Student: A histidine sits amid the helices of this site on the RNase III domain of Arabidopsis Ribonuclease 3-like protein 2. How does our nanobody meet it?

The target is: MEAVEKILNYKFSNKSLLKEAITHTSCTDFPSYERLEFIGDSAIGLAISNYLYLTYPSLEPHDLSLLRAANVSTEKLARVSLNHGLYSFLRRNAPSLDEKVKEFSEAVGKEDDLSVSYGGLVKAPKVLADLFESLAGAVYVDVN

The starting nanobody is: EVQLVESGGGLVQAGGSLRLSCVASGITISRRTLAWYRQPPGNERDWVATIEIGRTIEADSVKGRFTVSRDNAKNTLYLQMNSLEPEDTATYYCWDYRLLIWGQGTLVTVSS

A model of the two together, with the target as the first chain:
């Protein structure tokens, strides 16, 4: 719990939201992250939309939508989760996820600093993006 | 083959200092998120400190006393432990967040 709060630079008032956000559906002992992921997807979208609106006041809506899509993609969010080590905190009972994450991590580690391969042979695991979204959702709910 | 090997543990008196090392092989640590955890006798592993690109973060219980750093040339992660207390007695582990692997651990014993 403490490690995740430090990574997010946010201290939860309701710690149960954080526990829910890091609980995969393979764990049946606590509510899993799907509802928080649902709201987190919208919260991230709004945050990015707000940033783009304020930063690029002359940009047309089509171009704003393209920029937002690039910044909330599964590939982008999965890399954020990987780079901050968020997966290690996920409560889960699903060994096949660990294998997929390890495979993706190895592929990302071989890329150069200036480009992001969409993986050729290795697709970004959805669970990594879902985890980032659920944590964002938990912060959103806890603040409001 | 990826390996993390911890060293530098030992017996130290309260108020003393130790520096732990974690030498990595099979990976390059310069751009990785790595952490120190500790397992007190008879207890679960507790998070101690994490190093990311551009920042370090520490558990409140060790903040101001422990410093995590890395030496990219030696491919080594360090934990500098100062003002040690008996409560810091534990086996200390290096952890790689991407590959989800542990080192074998190094024992630190702080006597009162």
């Amino acid at each position: 719990m403490e490690a995740v709060e430090k990574i997010l630079n946010y201290k939860f008032s309701n710690k149960s939201l954080l526990k829910e956000a890091i609980t995969h559906t393979s764990c049946t002992d606590f509510p899993s992250y799907e509802r928080l992921e649902f709201i987190g997807d919208s919260a991230i979208g709004l945050a990015i939309s707000n940033y783009l609106y304020l930063t690029y006041p002359s940009l047309e809506p089509h171009d704003l939508s393209l920029l937002r899509a690039a910044n909330v993609s599964t590939e982008k969010l999965a890399r954020v989760s990987l780079n901050h080590g968020l997966y290690s905190f996920l409560r889960r009972n699903a060994p096949s996820l660990d294998e997929k994450v390890k495979e993706f991590s190895e592929a990302v580690g071989k890329e150069d600093d200036l480009s992001v391969s969409y993986g050729g042979l290795v697709k970004a695991p959805k669970v990594l993006a879902d985890l980032f979204e659920s944590l964002a959702g938990a912060v959103y709910v806890d603040v409001n | 083959e990826v390996q993390l090997v911890e060293s530098g543990g030992g017996l130290v008196q309260a108020g003393g200092s130790l520096r732990l090392s974690c030498v990595a092989s099979g990976i390059t640590i310069s751009r990785r998120t790595l952490a120190w955890y500790r397992q007190p006798p008879g207890n679960e592993r507790d998070w101690v400190a994490t190093i990311e690109i551009g920042r370090t973060i520490e558990a409140d219980s060790v903040k101001g006393r422990f410093t995590v750093s890395r030496d990219n040339a030696k491919n080594t992660l360090y934990l500098q432990m100062n003002s040690l207390e008996p409560e810091d007695t534990a086996t200390y582990y290096c952890w790689d967040y991407r590959l989800l692997i542990w080192g074998q651990g190094t024992l630190v014993t702080v006597s009162s």

Tutor: Numbering each chain sequentially, that is the target's His84, which hydrogen-bonds to the binder's Glu52. The binder's CDR2 and framework cover the target's first helix, while CDR3 lies along the stretch from Leu82 to Phe89 and reaches Ser105 and Glu106. All structures and binding effects here come from computation, with none measured.

Student: What does the mutation A59D do?

Tutor: It is predicted to destabilize the complex greatly. Ala59 in CDR2 only grazes the target's Glu2, and with aspartate there is no reliable docking. The binder's Asp60 is already near Glu2, so another negative charge may add repulsion.

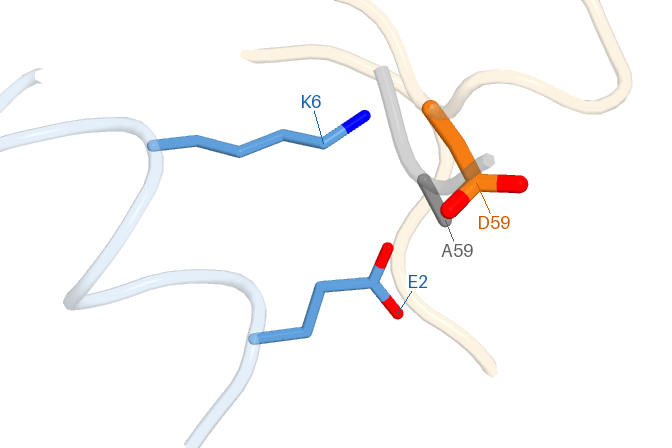
A59D near the target's Glu2 and Lys6, with the old side chain gray, the new one orange and target residues blue. Only one of the repeated predictions is pictured each time, with dashes for its possible hydrogen bonds; the description keeps to bonds found in a majority of the models.

Student: And Y97F, in CDR3?

Tutor: Expect sharply reduced affinity. Tyr97 rests against the target's Gly85, Ser88 and Phe89, whereas the phenylalanine variant has no dependable placement. Only a hydroxyl is removed, and it has no evident hydrogen bond to the target, so the contacts leave this loss unexplained.

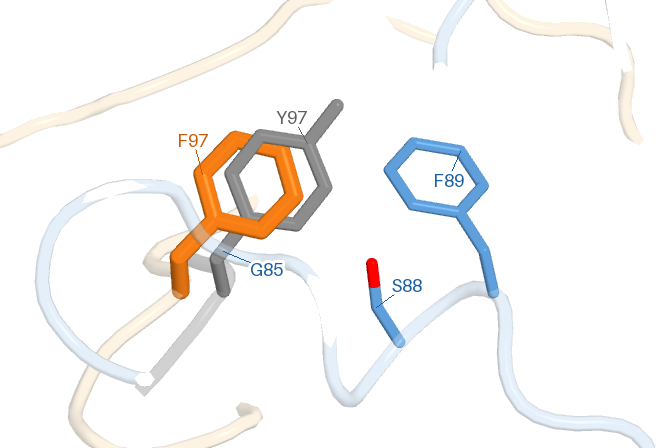
Y97F with the target's Gly85, Ser88 and Phe89.

Student: How does R32I fare?

Tutor: Predicted affinity is about the same. Neither arginine nor isoleucine at this CDR1 position keeps a lasting contact with the target, which probably explains the tolerance. The baseline, our best design so far, remains the starting sequence.

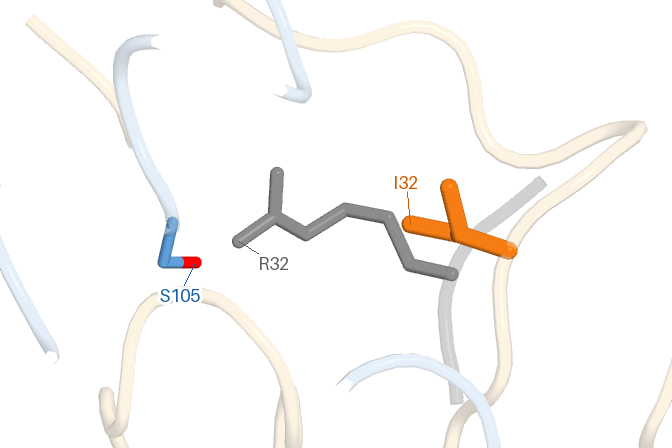
R32I with the target's Ser105.

Student: What about T33F, next door?

Tutor: This mutation is predicted to destabilize the complex severely. Thr33 hydrogen-bonds to the backbone of the target's Asn83. Phenylalanine cannot make that bond, its ring may be too large for the space, and the binding arrangement becomes uncertain.

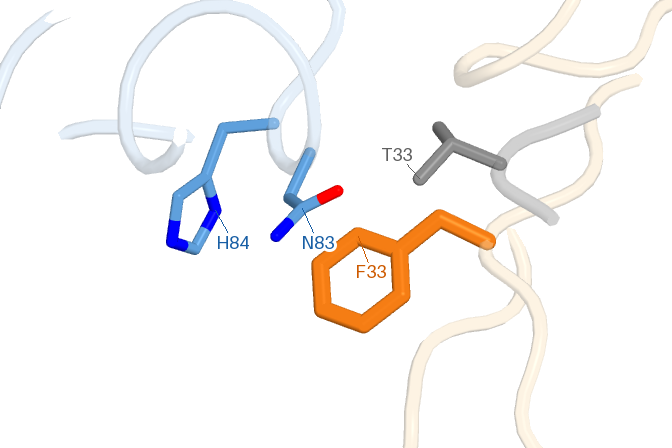
T33F beside the target's Asn83 and His84.

Student: And T33I?

Tutor: Again, a large reduction in affinity is expected. Isoleucine is branched like threonine but replaces the hydroxyl with a longer hydrocarbon arm, and no convincing complex emerges. It may crowd the target around Asn83 while offering nothing in place of the hydrogen bond.

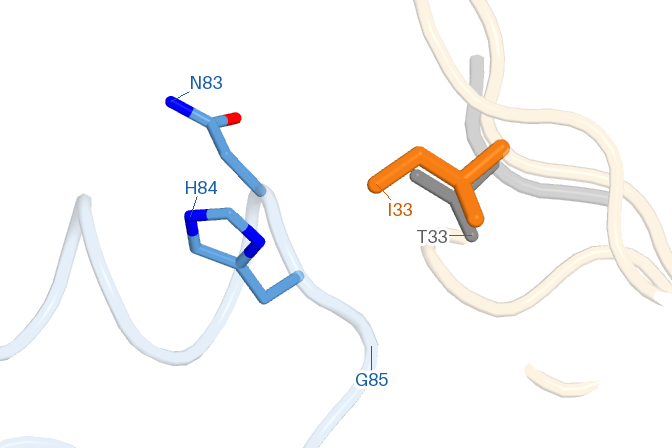
T33I with the target's Asn83, His84 and Gly85.

Student: What happens with Y97N?

Tutor: It is predicted to destabilize the complex, and the variant cannot be positioned reliably. Asparagine is polar but short, so it probably cannot cover the target's Gly85, Ser88 and Phe89 as tyrosine does. Given the phenylalanine result, though, losing the ring cannot be the whole story at this position.

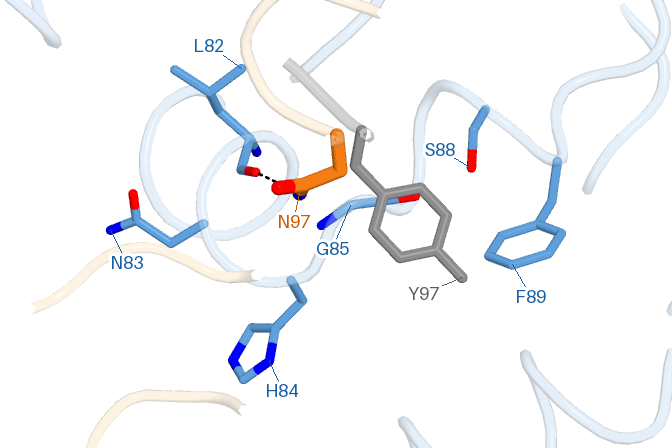
Y97N amid target residues including Gly85, Ser88 and Phe89.

Student: Where does I57A leave us?

Tutor: With greatly reduced affinity, by the prediction. Ile57 in CDR2 nestles against the target's Lys6 and Ile7, and the alanine variant finds no clear way to dock. A methyl group is probably too short to reach that patch of the helix.

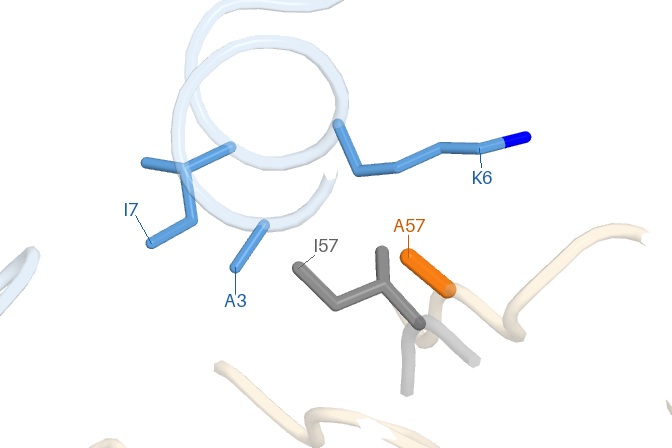
I57A facing the target's Ala3, Lys6 and Ile7.

Student: What does E52Q do?

Tutor: Strong destabilization of the complex is predicted. Glu52 in CDR2 hydrogen-bonds to the target's His84, but with glutamine the binder's placement is unresolved. The two side chains have similar shapes, so I infer that the histidine prefers a charged carboxylate, a stronger acceptor than an amide.

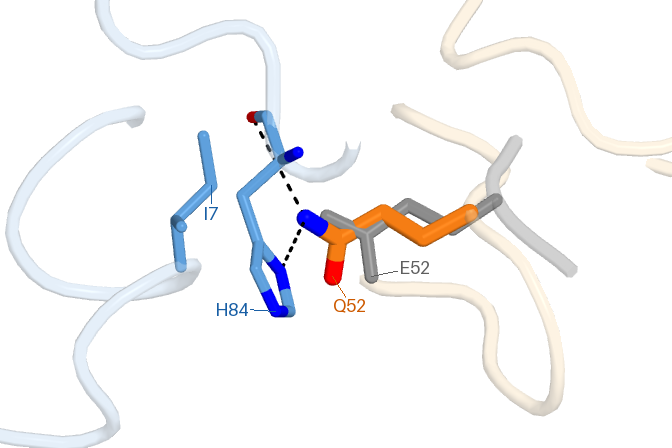
E52Q with the target's Ile7 and His84.

Student: How about R98W?

Tutor: It is expected to enhance affinity greatly. Arg98 in CDR3 touches the target's Leu82 and Ser105 and hydrogen-bonds to Asn83. Trp98 gives up that bond but forms one to the Leu82 backbone, and lies against Leu82, Val108 and Gly109, while its own backbone bonds to Ser105. The binder's Glu52 also settles against His84. A broad ring with a hydrogen-bond donor seems well suited to this largely nonpolar patch. This variant becomes the baseline.

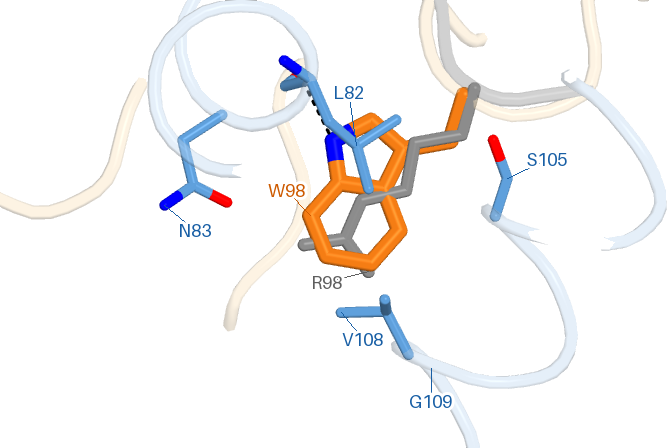
R98W among the target's Leu82, Asn83, Ser105, Val108 and Gly109.

Student: And L99Y on that baseline?

Tutor: The mutation is expected to reduce affinity. Leucine and tyrosine at this CDR3 position both lean on the target's Glu106, and the binder's Trp98 even gains a contact with Asn83. The contacts do not account for the decline. Leu99 stays.

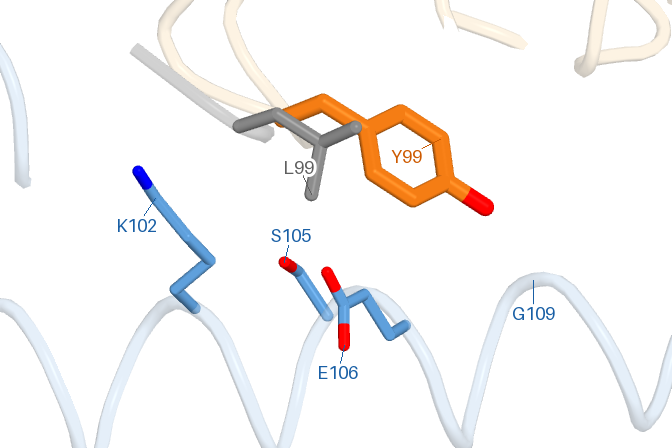
L99Y near the target's Lys102, Ser105, Glu106 and Gly109.

Student: What is the outlook for Y97K?

Tutor: The complex is predicted to be heavily destabilized. Tyrosine's contacts with the target's Gly85, Ser88 and Phe89 give way to an uncertain arrangement. Lysine would put a flexible, charged chain against an uncharged surface, plausibly a poor match.

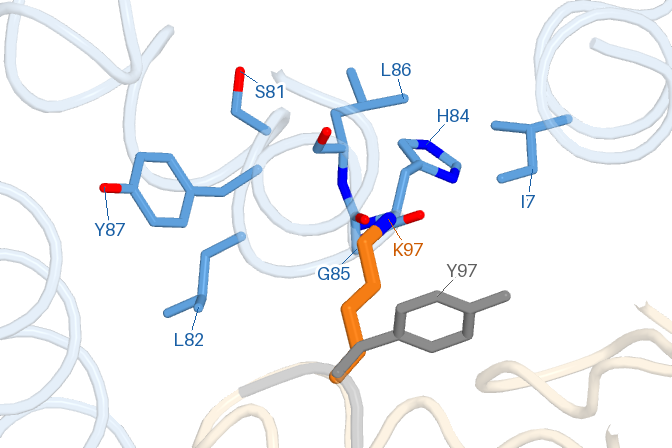
Y97K laid onto the earlier design's pose, with target residues including Leu82, His84, Gly85 and Tyr87.

Student: And T33Y?

Tutor: A steep reduction in affinity is expected, and there is no trustworthy model of the bound variant. Tyrosine has a hydroxyl, but probably holds it too far out to reproduce threonine's bond to the target's Asn83 backbone. As with phenylalanine, bulk is a likely problem.

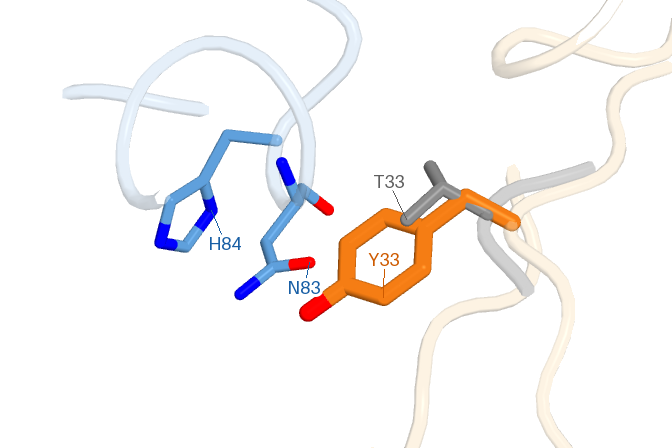
T33Y beside the target's Asn83 and His84.

Student: What comes of I57L?

Tutor: It is predicted to stabilize the complex. Leucine meets the same target residues as isoleucine, Lys6 and Ile7, so the contacts alone do not explain the gain. It keeps the nonpolar bulk that alanine lacks, and branching farther from the backbone may improve the fit. Leu57 joins Trp98 in the baseline.

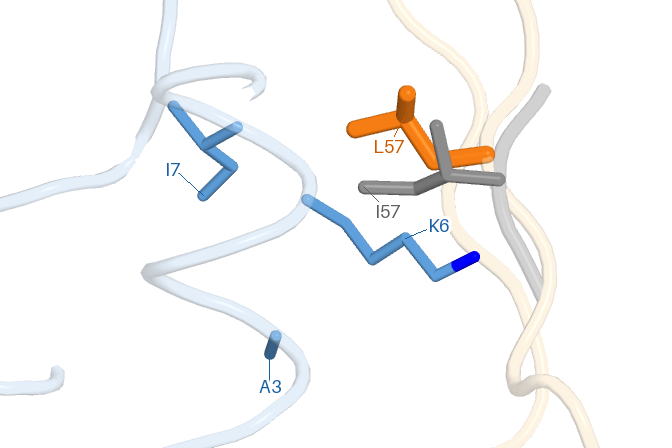
I57L facing the target's Ala3, Lys6 and Ile7.

Student: Does S30K change anything?

Tutor: Expected affinity is essentially unchanged. Neither serine nor lysine engages the target consistently from this part of CDR1, so the added charge appears to have no partner. The baseline keeps Ser30.

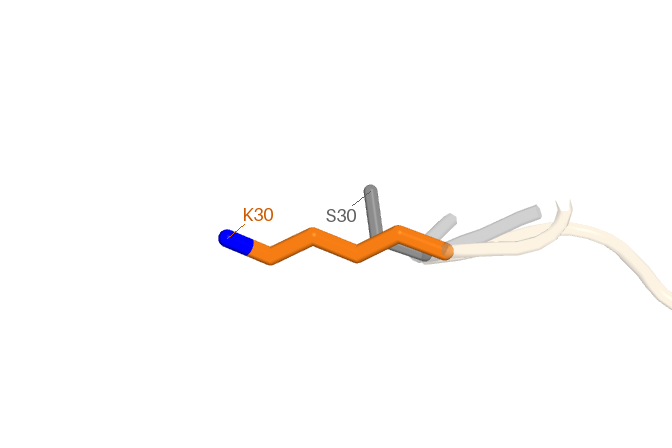
S30K, with no target residue close enough to be drawn.

Student: What about T33P?

Tutor: Proline is expected to enhance affinity. Threonine's hydrogen bond to the target's Asn83 backbone disappears, and Pro33 instead sits snugly against Asn83 and Gly85. The gain comes despite losses elsewhere: the binder's Trp98 gives up its backbone bond to Ser105 and its contact with Val108, and Leu99 leaves Glu106.

So the threonine bond is dispensable here. A compact ring may fit where isoleucine and the aromatics do not, and might also stiffen CDR1. Pro33 enters the baseline.

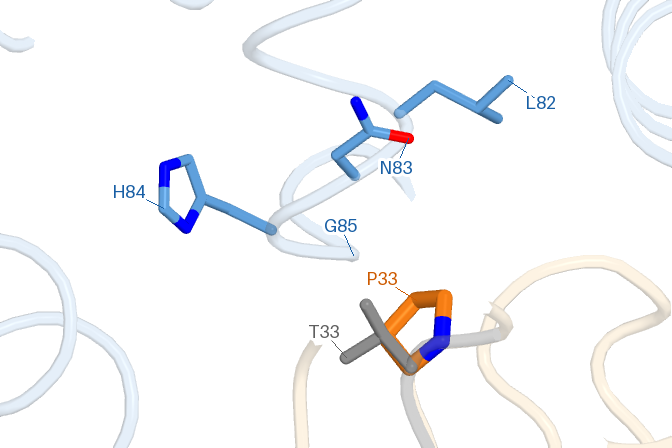
T33P with the target's Leu82, Asn83, His84 and Gly85.

Student: And R55W?

Tutor: That is predicted to destabilize the complex greatly. In the baseline, Arg55 of CDR2 hydrogen-bonds to both the target's Ile7 backbone and His84. Tryptophan rests against His84 but makes neither bond. Arginine's reach and multiple donors probably let it bridge two parts of the target in a way the ring cannot, and it stays.

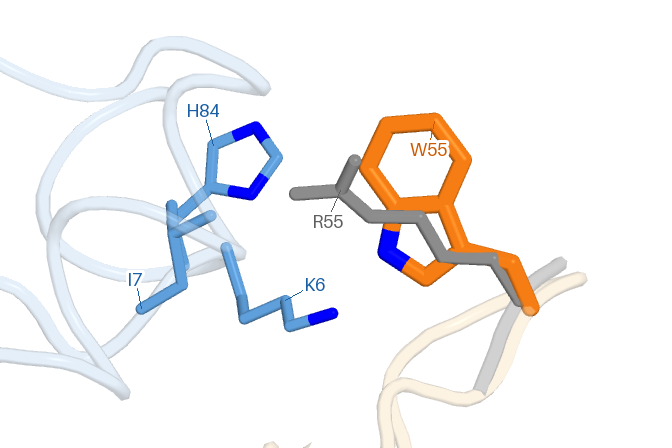
R55W near the target's Lys6, Ile7 and His84.

Student: Which design is best overall?

Tutor: The one carrying R98W, I57L and T33P. It is expected to enhance affinity greatly over the start, and its interface is predicted with confidence.

Its sequence is: EVQLVESGGGLVQAGGSLRLSCVASGITISRRPLAWYRQPPGNERDWVATIEIGRTLEADSVKGRFTVSRDNAKNTLYLQMNSLEPEDTATYYCWDYWLLIWGQGTLVTVSS

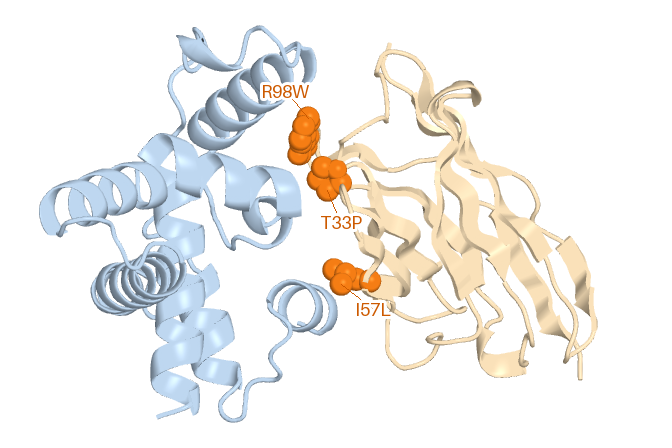
The whole final complex, with the target pale blue, the binder pale orange and side chains that differ from the start as orange spheres.

Student: So what does this target want from a binder?

Tutor: The predictions favor polar partners for the target's His84: a carboxylate at binder position 52, and an arginine at 55 that also reaches the Ile7 backbone. Around these they favor closely fitted side chains, with Leu57 against the target's Lys6 and Ile7, compact Pro33 against Asn83 and Gly85, and Tyr97 over Gly85 and Phe89. Trp98 suits the patch formed by Leu82, Ser105 and Gly109, where it combines a broad surface with a hydrogen bond.

The binder's Trp47 and Asp60 also hold the target's first helix, Asp60 through a salt bridge to Lys6, while Trp95 and Leu100 meet Ser88. No variant tests those positions. Positions 30 and 32 seem to matter little.

The predictions argue against aspartate at 59, glutamine at 52, tryptophan at 55, alanine at 57 and tyrosine at 99. They also disfavor isoleucine or aromatic bulk at 33, and every replacement tried for Tyr97, even phenylalanine.